Designing a minibinder for a RimI-like acetylase

The target is a ribosomal protein S18 acetylase RimI-like enzyme from Gammaproteobacteria.

Target sequence: MLIRPVEPSDAEPLLAMLQESGQFDDEGLLHVRDTLKNYFSGESDELWFSAEQQGLAGIAYCAPEVMTSDVWNLLMLWISPSSQRQGVGQALINQVEKELRNKHARLLLVETSSLIDFSAARAFYSKQGFINEARIRNYYAINEDKVIFTKDMQK

Starting minibinder sequence: MEPTETQRRRDPFGRVYTVHIYRDPEKPGIRRSRIDYDDGDVEFYVLAANDDGGFITRLFRSRRSRR

In silico complex, binder last:
């Protein structure tokens, strides 16, 4: 398994993976494409990593948190269904953390949901040493809370 | 696709914007939103999860002008 920065040749396989997830409509995929174009132009501070395991197995996308210095937000971690439960997510997050420590980041955030659909994601972040930092009740809708995990990048 | 909810709002800096929210009735925790600003800017947000892979969707934000 190879973890590396996303390159222009990865753009179409990456968009295909997100399309197959069923989580992005055509307009959403256009916005991912635009984000990647900005990243490849060198005008972006964002981080994109791919995991390769006989093709694209997963991606991670991380960006600076607005209104802060040295705080970063993990904006996407998506693993191909055929590659799940094989340590791909752990490998990707480890690479994000390594890069952020090299950049002297202070804090890595991830925002998720209180709903049962997100229970595996919450368990994953706890296993990776993230702290369940905050819960904002009814943020997304009645009985759908925002849950925020954090990890101290200076440890 | 038609939004399940549409609201018109004003941000603290006075910009008027319209929020379109799209929800999957079979997966109510999954949502997408589009924010159309009166000056032509657009933002997109996705909240979704994998069942088994530790997927963490995120507030994916992209800005582009409609002009």
């Amino acid at each position: 398994m190879l973890i590396r920065p996303v390159e222009p040749s990865d753009a179409e396989p990456l968009l295909a993976m997100l399309q197959e997830s069923g989580q992005f409509d055509d307009e959403g995929l256009l916005h991912v494409r635009d984000t990647l174009k900005n990243y490849f132009s060198g005008e972006s501070d964002e981080l994109w990593f791919s995991a390769e395991q006989q093709g694209l197995a997963g991606i991670a996308y991380c960006a600076p948190e607005v209104m802060t210095s040295d705080v970063w937000n993990l904006l996407m971690l998506w693993i191909s269904p055929s590659s799940q439960r094989q340590g791909v997510g752990q490998a990707l997050i480890n690479q994000v953390e390594k890069e952020l420590r090299n950049k002297h980041a202070r804090l890595l955030l991830v925002e998720t949901s209180s709903l049962i659909d997100f229970s595996a994601a919450r368990a994953f972040y706890s296993k990776q040493g993230f702290i369940n930092e905050a819960r904002i009740r009814n943020y997304y809708a009645i009985n759908e809370d925002k849950v925020i995990f954090t990890k101290d990048m200076q440890k | 696709m038609e939004p399940t909810e549409t609201q018109r709002r004003r941000d603290p800096f006075g910009r008027v914007y319209t929020v379109h929210i799209y929800r999957d009735p079979e997966k109510p925790g999954i949502r997408r939103s589009r924010i159309d600003y009166d000056d032509g800017d657009v933002e997109f947000y996705v909240l979704a999860a994998n069942d088994d892979g530790g997927f963490i969707t995120r507030l994916f934000r992209s800005r582009r002008s409609r002009r």

All structures and binding outcomes here are computed predictions, not measurements.

What happens with R64V, which puts a small hydrophobic side chain on the binder's fifth strand?

Result: The modelled interaction is about unchanged. Neither Arg64 nor Val64 holds a steady contact with the target in this pose, which probably explains the indifference. The starting design remains the current lead.

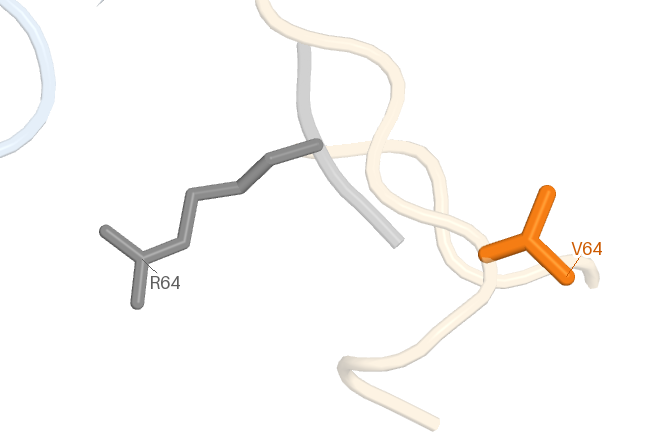
R64V, with the old binder overlaid on the new pose, the old side chain gray and the new orange; target residues, blue in these close-ups, are too distant to appear. Each close-up shows one of several predicted models, with close polar atoms joined by dashes; a bond that most other predictions lack is treated as absent in the text.

How does R31P, on the binder's third strand, affect the complex?

Result: It is predicted to destabilize the complex and is dropped. The binder's Arg31 lies against the target's Tyr140 and hydrogen bonds to its backbone. Proline cannot donate that bond and fits strands poorly, but the variant has no reliable pose in which to check either explanation.

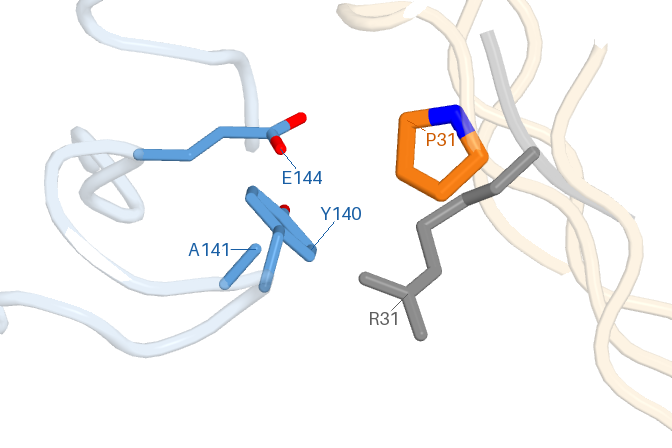
R31P beside the target's Tyr140, Ala141 and Glu144.

What does R58T do in the middle of the binder's fifth strand?

Result: The modelled interaction gets stronger, and this variant becomes the current lead. Arg58 paired backbone to backbone with the target's Leu75, whereas Thr58 hydrogen bonds to the target's Gln23 and touches Phe24. The pose shifts: the binder's Leu59 takes over the pairing with Leu75, and its Thr57 pairs with the target's Leu77 and meets Tyr125. Although the binder's Asn50 loses its hold on the target's Trp78 and Ile79, threonine suits strands and may favor this new alignment.

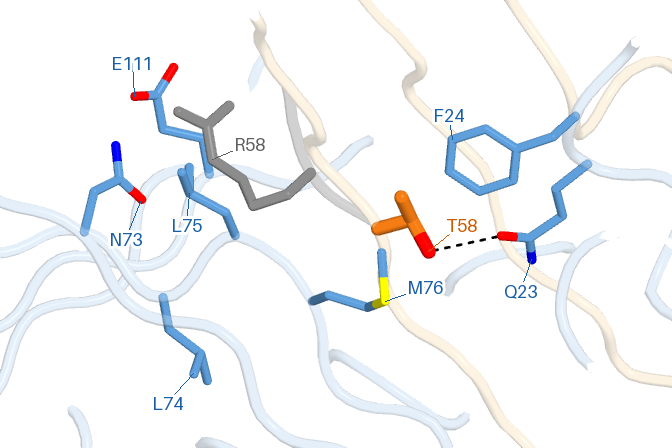
R58T among target residues including Gln23, Phe24 and Leu75.

What follows from combining D51P, in a binder loop, with L59N on the fifth strand?

Result: The pair is predicted to stabilize the complex, and both substitutions enter the current lead. The binder's Asn59 keeps the backbone pairing with the target's Leu75 and hydrogen bonds to Glu111, an acidic residue that leucine could only lean against. Pro51, like the aspartate before it, hardly reaches the target, though it may stiffen the loop. Neither substitution can be credited alone.

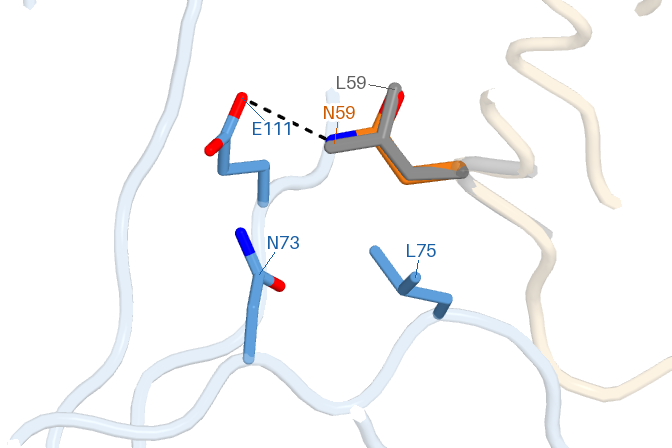
L59N with the target's Asn73, Leu75 and Glu111.

How does the binder fare with R31N on its third strand and V46H on its fourth?

Result: The modelled interaction weakens, so neither is kept. The binder's His46 preserves valine's contact with the target's Phe24 and adds a hydrogen bond to the Gln23 backbone. Asn31, however, seems too short to replace arginine's bond to the target's Tyr140, which it only grazes. Either substitution could contribute to the decline.

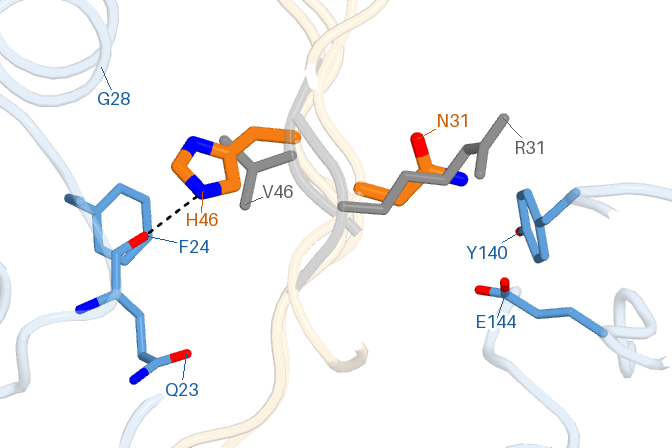
V46H and R31N with target residues including Gln23, Phe24 and Tyr140.

What is the effect of S62E, where the binder's fifth strand meets a target helix?

Result: Predicted binding is weaker, and serine stays. The binder's Glu62 still touches the target's His31 but trades serine's hydrogen bond there for one to Thr35. Farther along, the backbone bond between the binder's Gly54 and the target's Ile79 disappears. A larger side chain here may unsettle the strand.

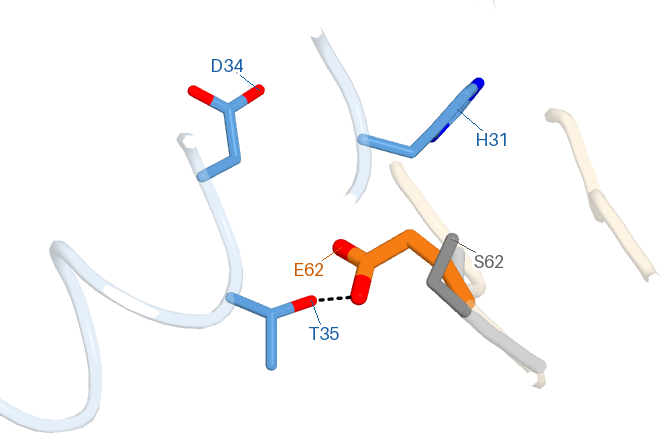
S62E near the target's His31, Asp34 and Thr35.

What about N50H and G54L, on either side of the loop joining the binder's fourth and fifth strands?

Result: Together they are predicted to destabilize the complex and are set aside. The binder's His50 lacks asparagine's hydrogen bond to the target's Gln23. Leu54 reaches the target's Gln84 but loses glycine's backbone bond to Ile79, and the binder's Ile56 stops pairing with the target's Leu77. The extra bulk may loosen this end of the strand.

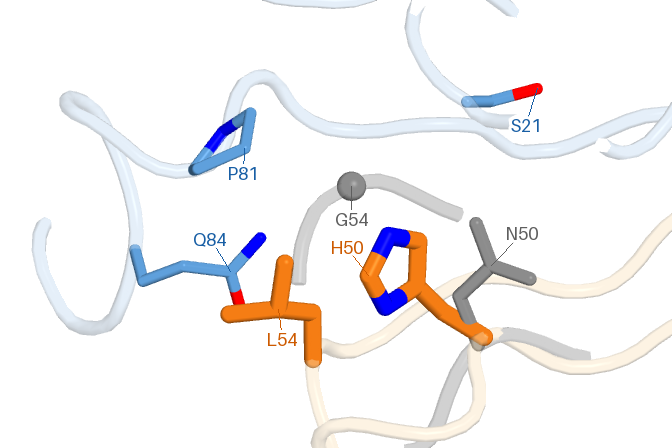
G54L and N50H near the target's Ser21, Pro81 and Gln84, with the old binder overlaid on the new pose.

Where do T58F and S62V, both hydrophobic substitutions on the fifth strand, take the design?

Result: The modelled interaction gets weaker, and both are discarded. The binder's Thr58 touches the target only lightly in the current lead, while Phe58 presses against the target's Leu18, Gln23, Phe24 and Met76. Val62 cannot make serine's hydrogen bond to the target's His31, and the binder's residues 57, 60 and 61 all lose contacts. Filling one space may come at the neighbors' expense.

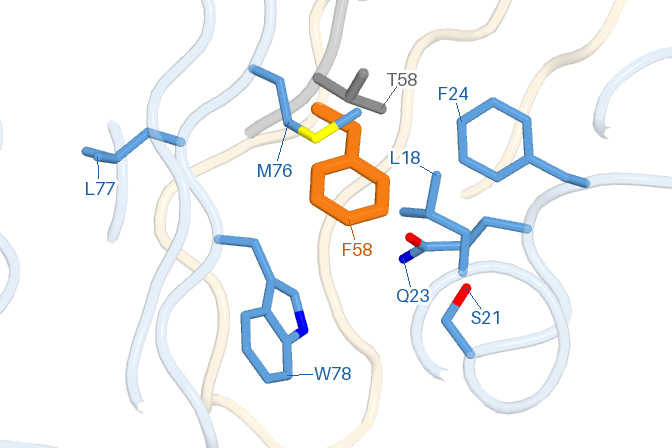
T58F among target residues including Leu18, Gln23, Phe24 and Met76.

How does the complex respond to F44I on the binder's fourth strand, with G54A on its fifth?

Result: Predicted stability stays about level, and the current lead is retained. The binder's Ile44 keeps phenylalanine's contacts with the target's Gly28 and His31 but misses Phe24. Ala54 touches the target's Gln84 and gives up the bond to Ile79, while the binder's Arg31 loses its bond to Tyr140. New contacts from the binder's Val42 and Val46 may compensate.

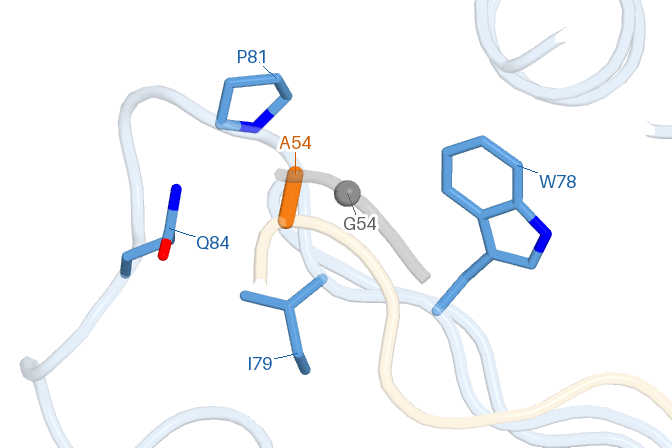
G54A with the target's Trp78, Ile79, Pro81 and Gln84.

What does N50T do at the end of the binder's fourth strand?

Result: The complex is predicted to be less stable, so asparagine remains. Both side chains hydrogen bond to the target's Gln23, so the direct contact does not explain the outcome. The binder loses its Gly54 bond to the target's Ile79 and its Thr57 contact with Phe118, suggesting that branched threonine alters the nearby turn.

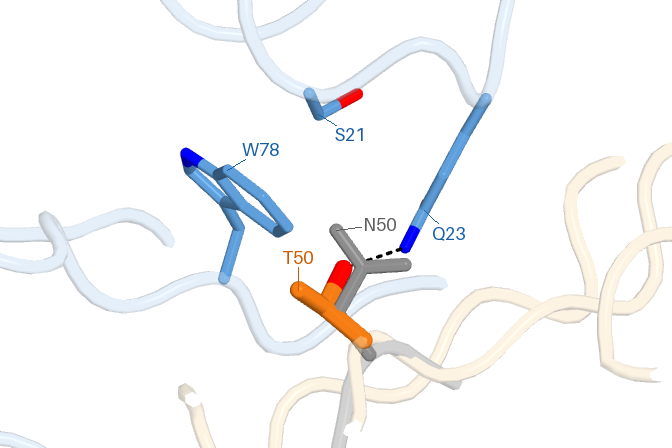
N50T beside the target's Ser21, Gln23 and Trp78.

What comes of R34H, where the binder's third strand faces acidic target residues?

Result: This substitution is predicted to stabilize the complex and joins the current lead. The binder's Arg34 formed a salt bridge with the target's Glu27; His34 rests against Glu27 and hydrogen bonds to Asp25. The binder's Arg32 also gains a salt bridge to Asp25. A compact polar ring may let the neighboring arginine engage this acidic patch more fully.

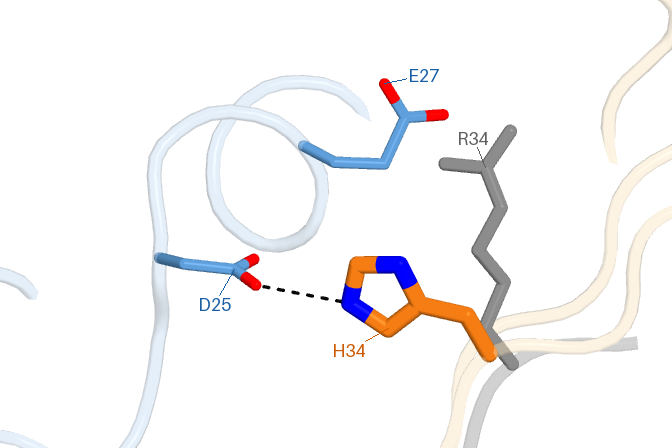
R34H with the target's Asp25 and Glu27.

What happens when A49L and I56F enlarge side chains on the binder's fourth and fifth strands?

Result: The modelled interaction gets much weaker, and neither carries forward. The binder's Leu49 keeps alanine's contact with the target's Phe118 and adds Asp117. Ile56 paired with the target's Leu77 and nestled among Ile79, Ala121, Phe124 and Tyr125. Phe56 loses all of this and instead faces the target's Leu18, Phe24, Met76 and Trp78. The ring may not fit isoleucine's pocket, although it is not tested alone.

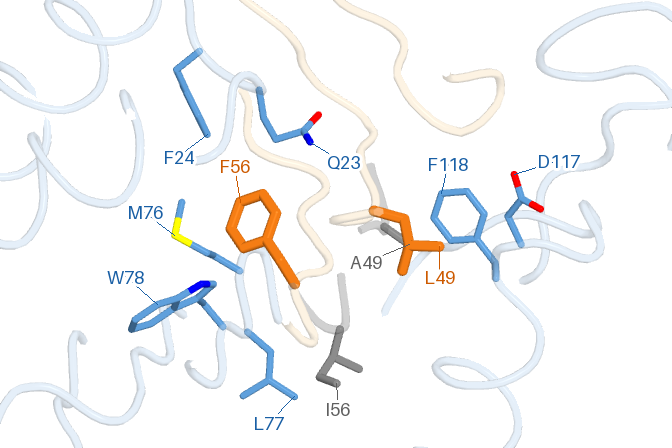
I56F and A49L with target residues including Phe24, Trp78, Asp117 and Phe118.

How do the adjacent fifth-strand substitutions R61S and S62T play out?

Result: They are predicted to destabilize the complex sharply and are rejected. The binder's Arg61 forms a salt bridge with the target's Glu65 and lies along Leu75, whereas short, neutral Ser61 makes no lasting contact. Thr62 hydrogen bonds to the target's Thr35 instead of His31. The lost charge pair is a plausible cause, but both changes may matter.

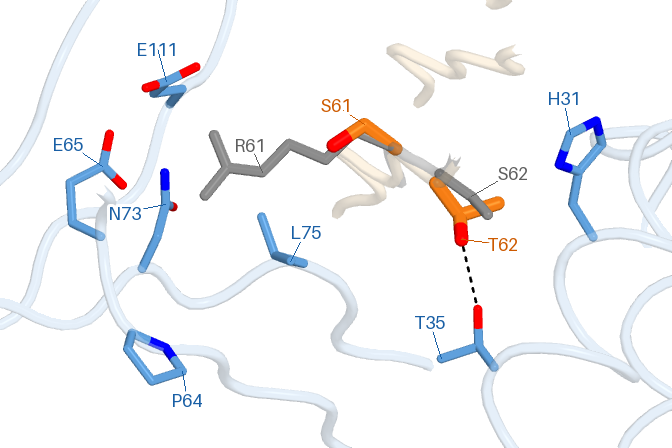
S62T and R61S with target residues including His31, Thr35, Glu65 and Leu75.

What if S62D and R64E make this end of the fifth strand acidic?

Result: Computed binding weakens, and the current lead stands. In its pose, unlike the starting one, the binder's Arg64 forms salt bridges with the target's Glu27 and Asp34. Glu64 forfeits these and puts negative charge beside Asp34, which is probably repulsive. The binder's Asp62 keeps the hydrogen bond to the target's His31 and adds one to Thr35, so that bond alone does not secure the outcome.

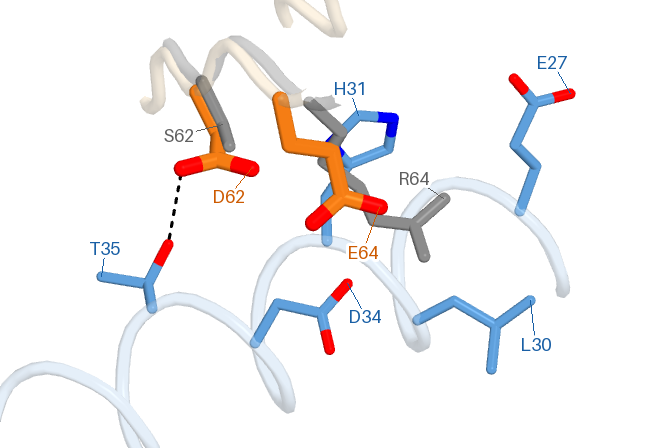
R64E and S62D with target residues including Glu27, His31, Asp34 and Thr35.

What does T57N change where the binder's fifth strand pairs with the target?

Result: The modelled interaction is weaker, so threonine is kept. The binder's Asn57 still pairs with the target's Leu77 and gains a bond to the Glu111 backbone, but loses threonine's hydrogen bond to Tyr125 and contact with Phe118. Threonine's combination of hydroxyl and methyl groups seems better suited to these aromatic neighbors.

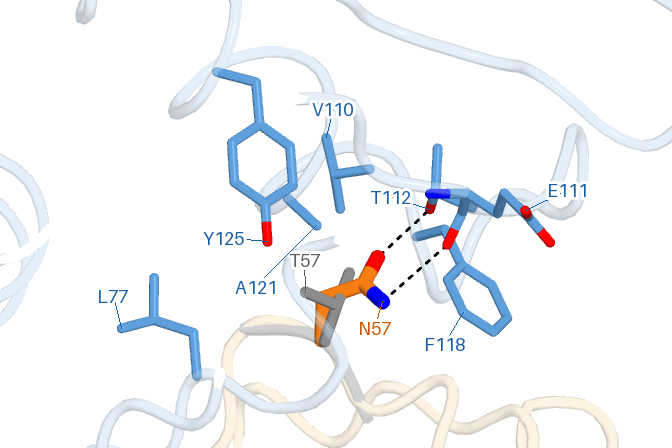
T57N among target residues including Leu77, Glu111, Phe118 and Tyr125.

How do I56W and F60I, exchanging one hydrophobic residue for another at each fifth-strand site, affect binding?

Result: A large destabilization is predicted, and both are left behind. The binder's Trp56 touches the target's Leu77 and Phe124 but loses the backbone pairing and the rest of isoleucine's pocket. Ile60 keeps the target's Phe24 and Tyr61 and adds Met76, yet misses His31, Val32 and Thr35, which phenylalanine reaches. One side chain may be too large and the other too small.

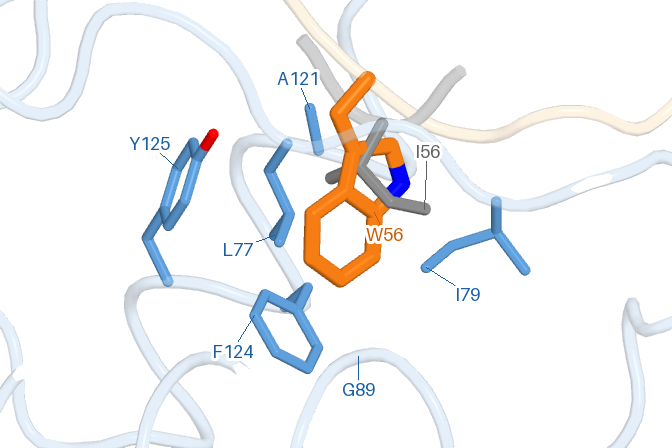
I56W with target residues including Leu77, Ile79, Phe124 and Tyr125.

What is the outcome of R31Q, placing a neutral polar side chain on the binder's third strand?

Result: The modelled interaction loses strength, and arginine stays. In the current lead, the binder's Arg31 both bonds to the target's Tyr140 backbone and forms a salt bridge with Glu144. Gln31 merely brushes Tyr140. Together with the proline and asparagine variants, this suggests that arginine's reach and charge matter.

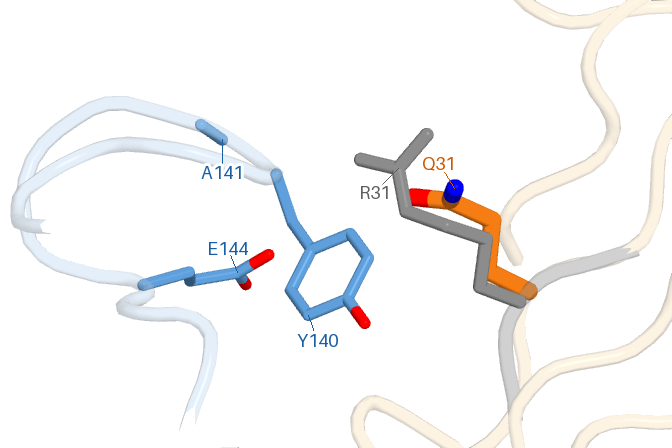
R31Q beside the target's Tyr140, Ala141 and Glu144.

What does V46L do on the binder's fourth strand?

Result: It is predicted to destabilize the complex and is not adopted. The binder's Leu46 keeps valine's contact with the target's Phe24 and adds Gln23, but the binder's Phe55 loses the target's Met17 and Ser21, and its Phe60 loses Thr35. Like histidine earlier, leucine may be too bulky here.

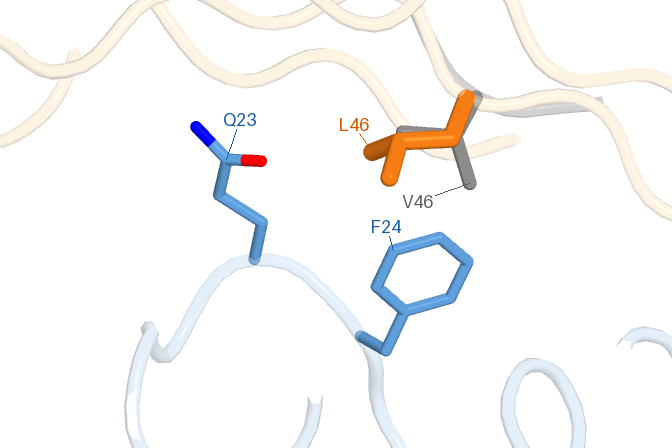
V46L with the target's Gln23 and Phe24.

The best design overall carries R34H, D51P, R58T and L59N, and is predicted to bind far more strongly than the start, with a confidently modelled interface.

Final sequence: MEPTETQRRRDPFGRVYTVHIYRDPEKPGIRRSHIDYDDGDVEFYVLAANPDGGFITTNFRSRRSRR

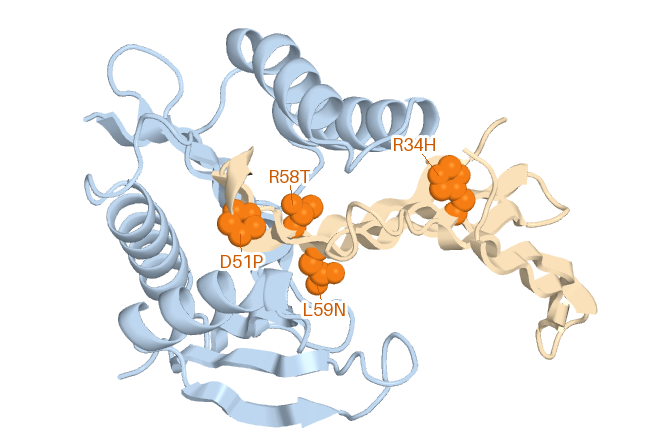
The final complex, with the target pale blue, the binder pale orange and side chains that differ from the start as orange spheres.

The predictions favor a binder whose fifth strand pairs with the target's Leu75, Leu77 and Ile79. Along that strand, they favor an aromatic residue at binder position 55 against the target's Met17, Leu18 and Trp78, a branched aliphatic one at 56 beside Phe124, and phenylalanine at 60 among Phe24, Val32 and Tyr61. Compact polar side chains suit the other sites: threonine at binder positions 57 and 58, serine at 62 and, less certainly, asparagine at 59. On the fourth strand, Val46 and Asn50 are preferred to the alternatives tried.

Around this core, the models favor binder arginines at 31, 32, 61 and 64, facing the target's Glu144, Asp25, Glu65 and Glu27/Asp34 respectively, with histidine at 34. They disfavor shortening Arg31, and also the combinations that remove Arg61, put acid near the target's Asp34 or force large rings into binder positions 56 and 58. A new local contact is a poor guide if the rest of the strand loses its fit.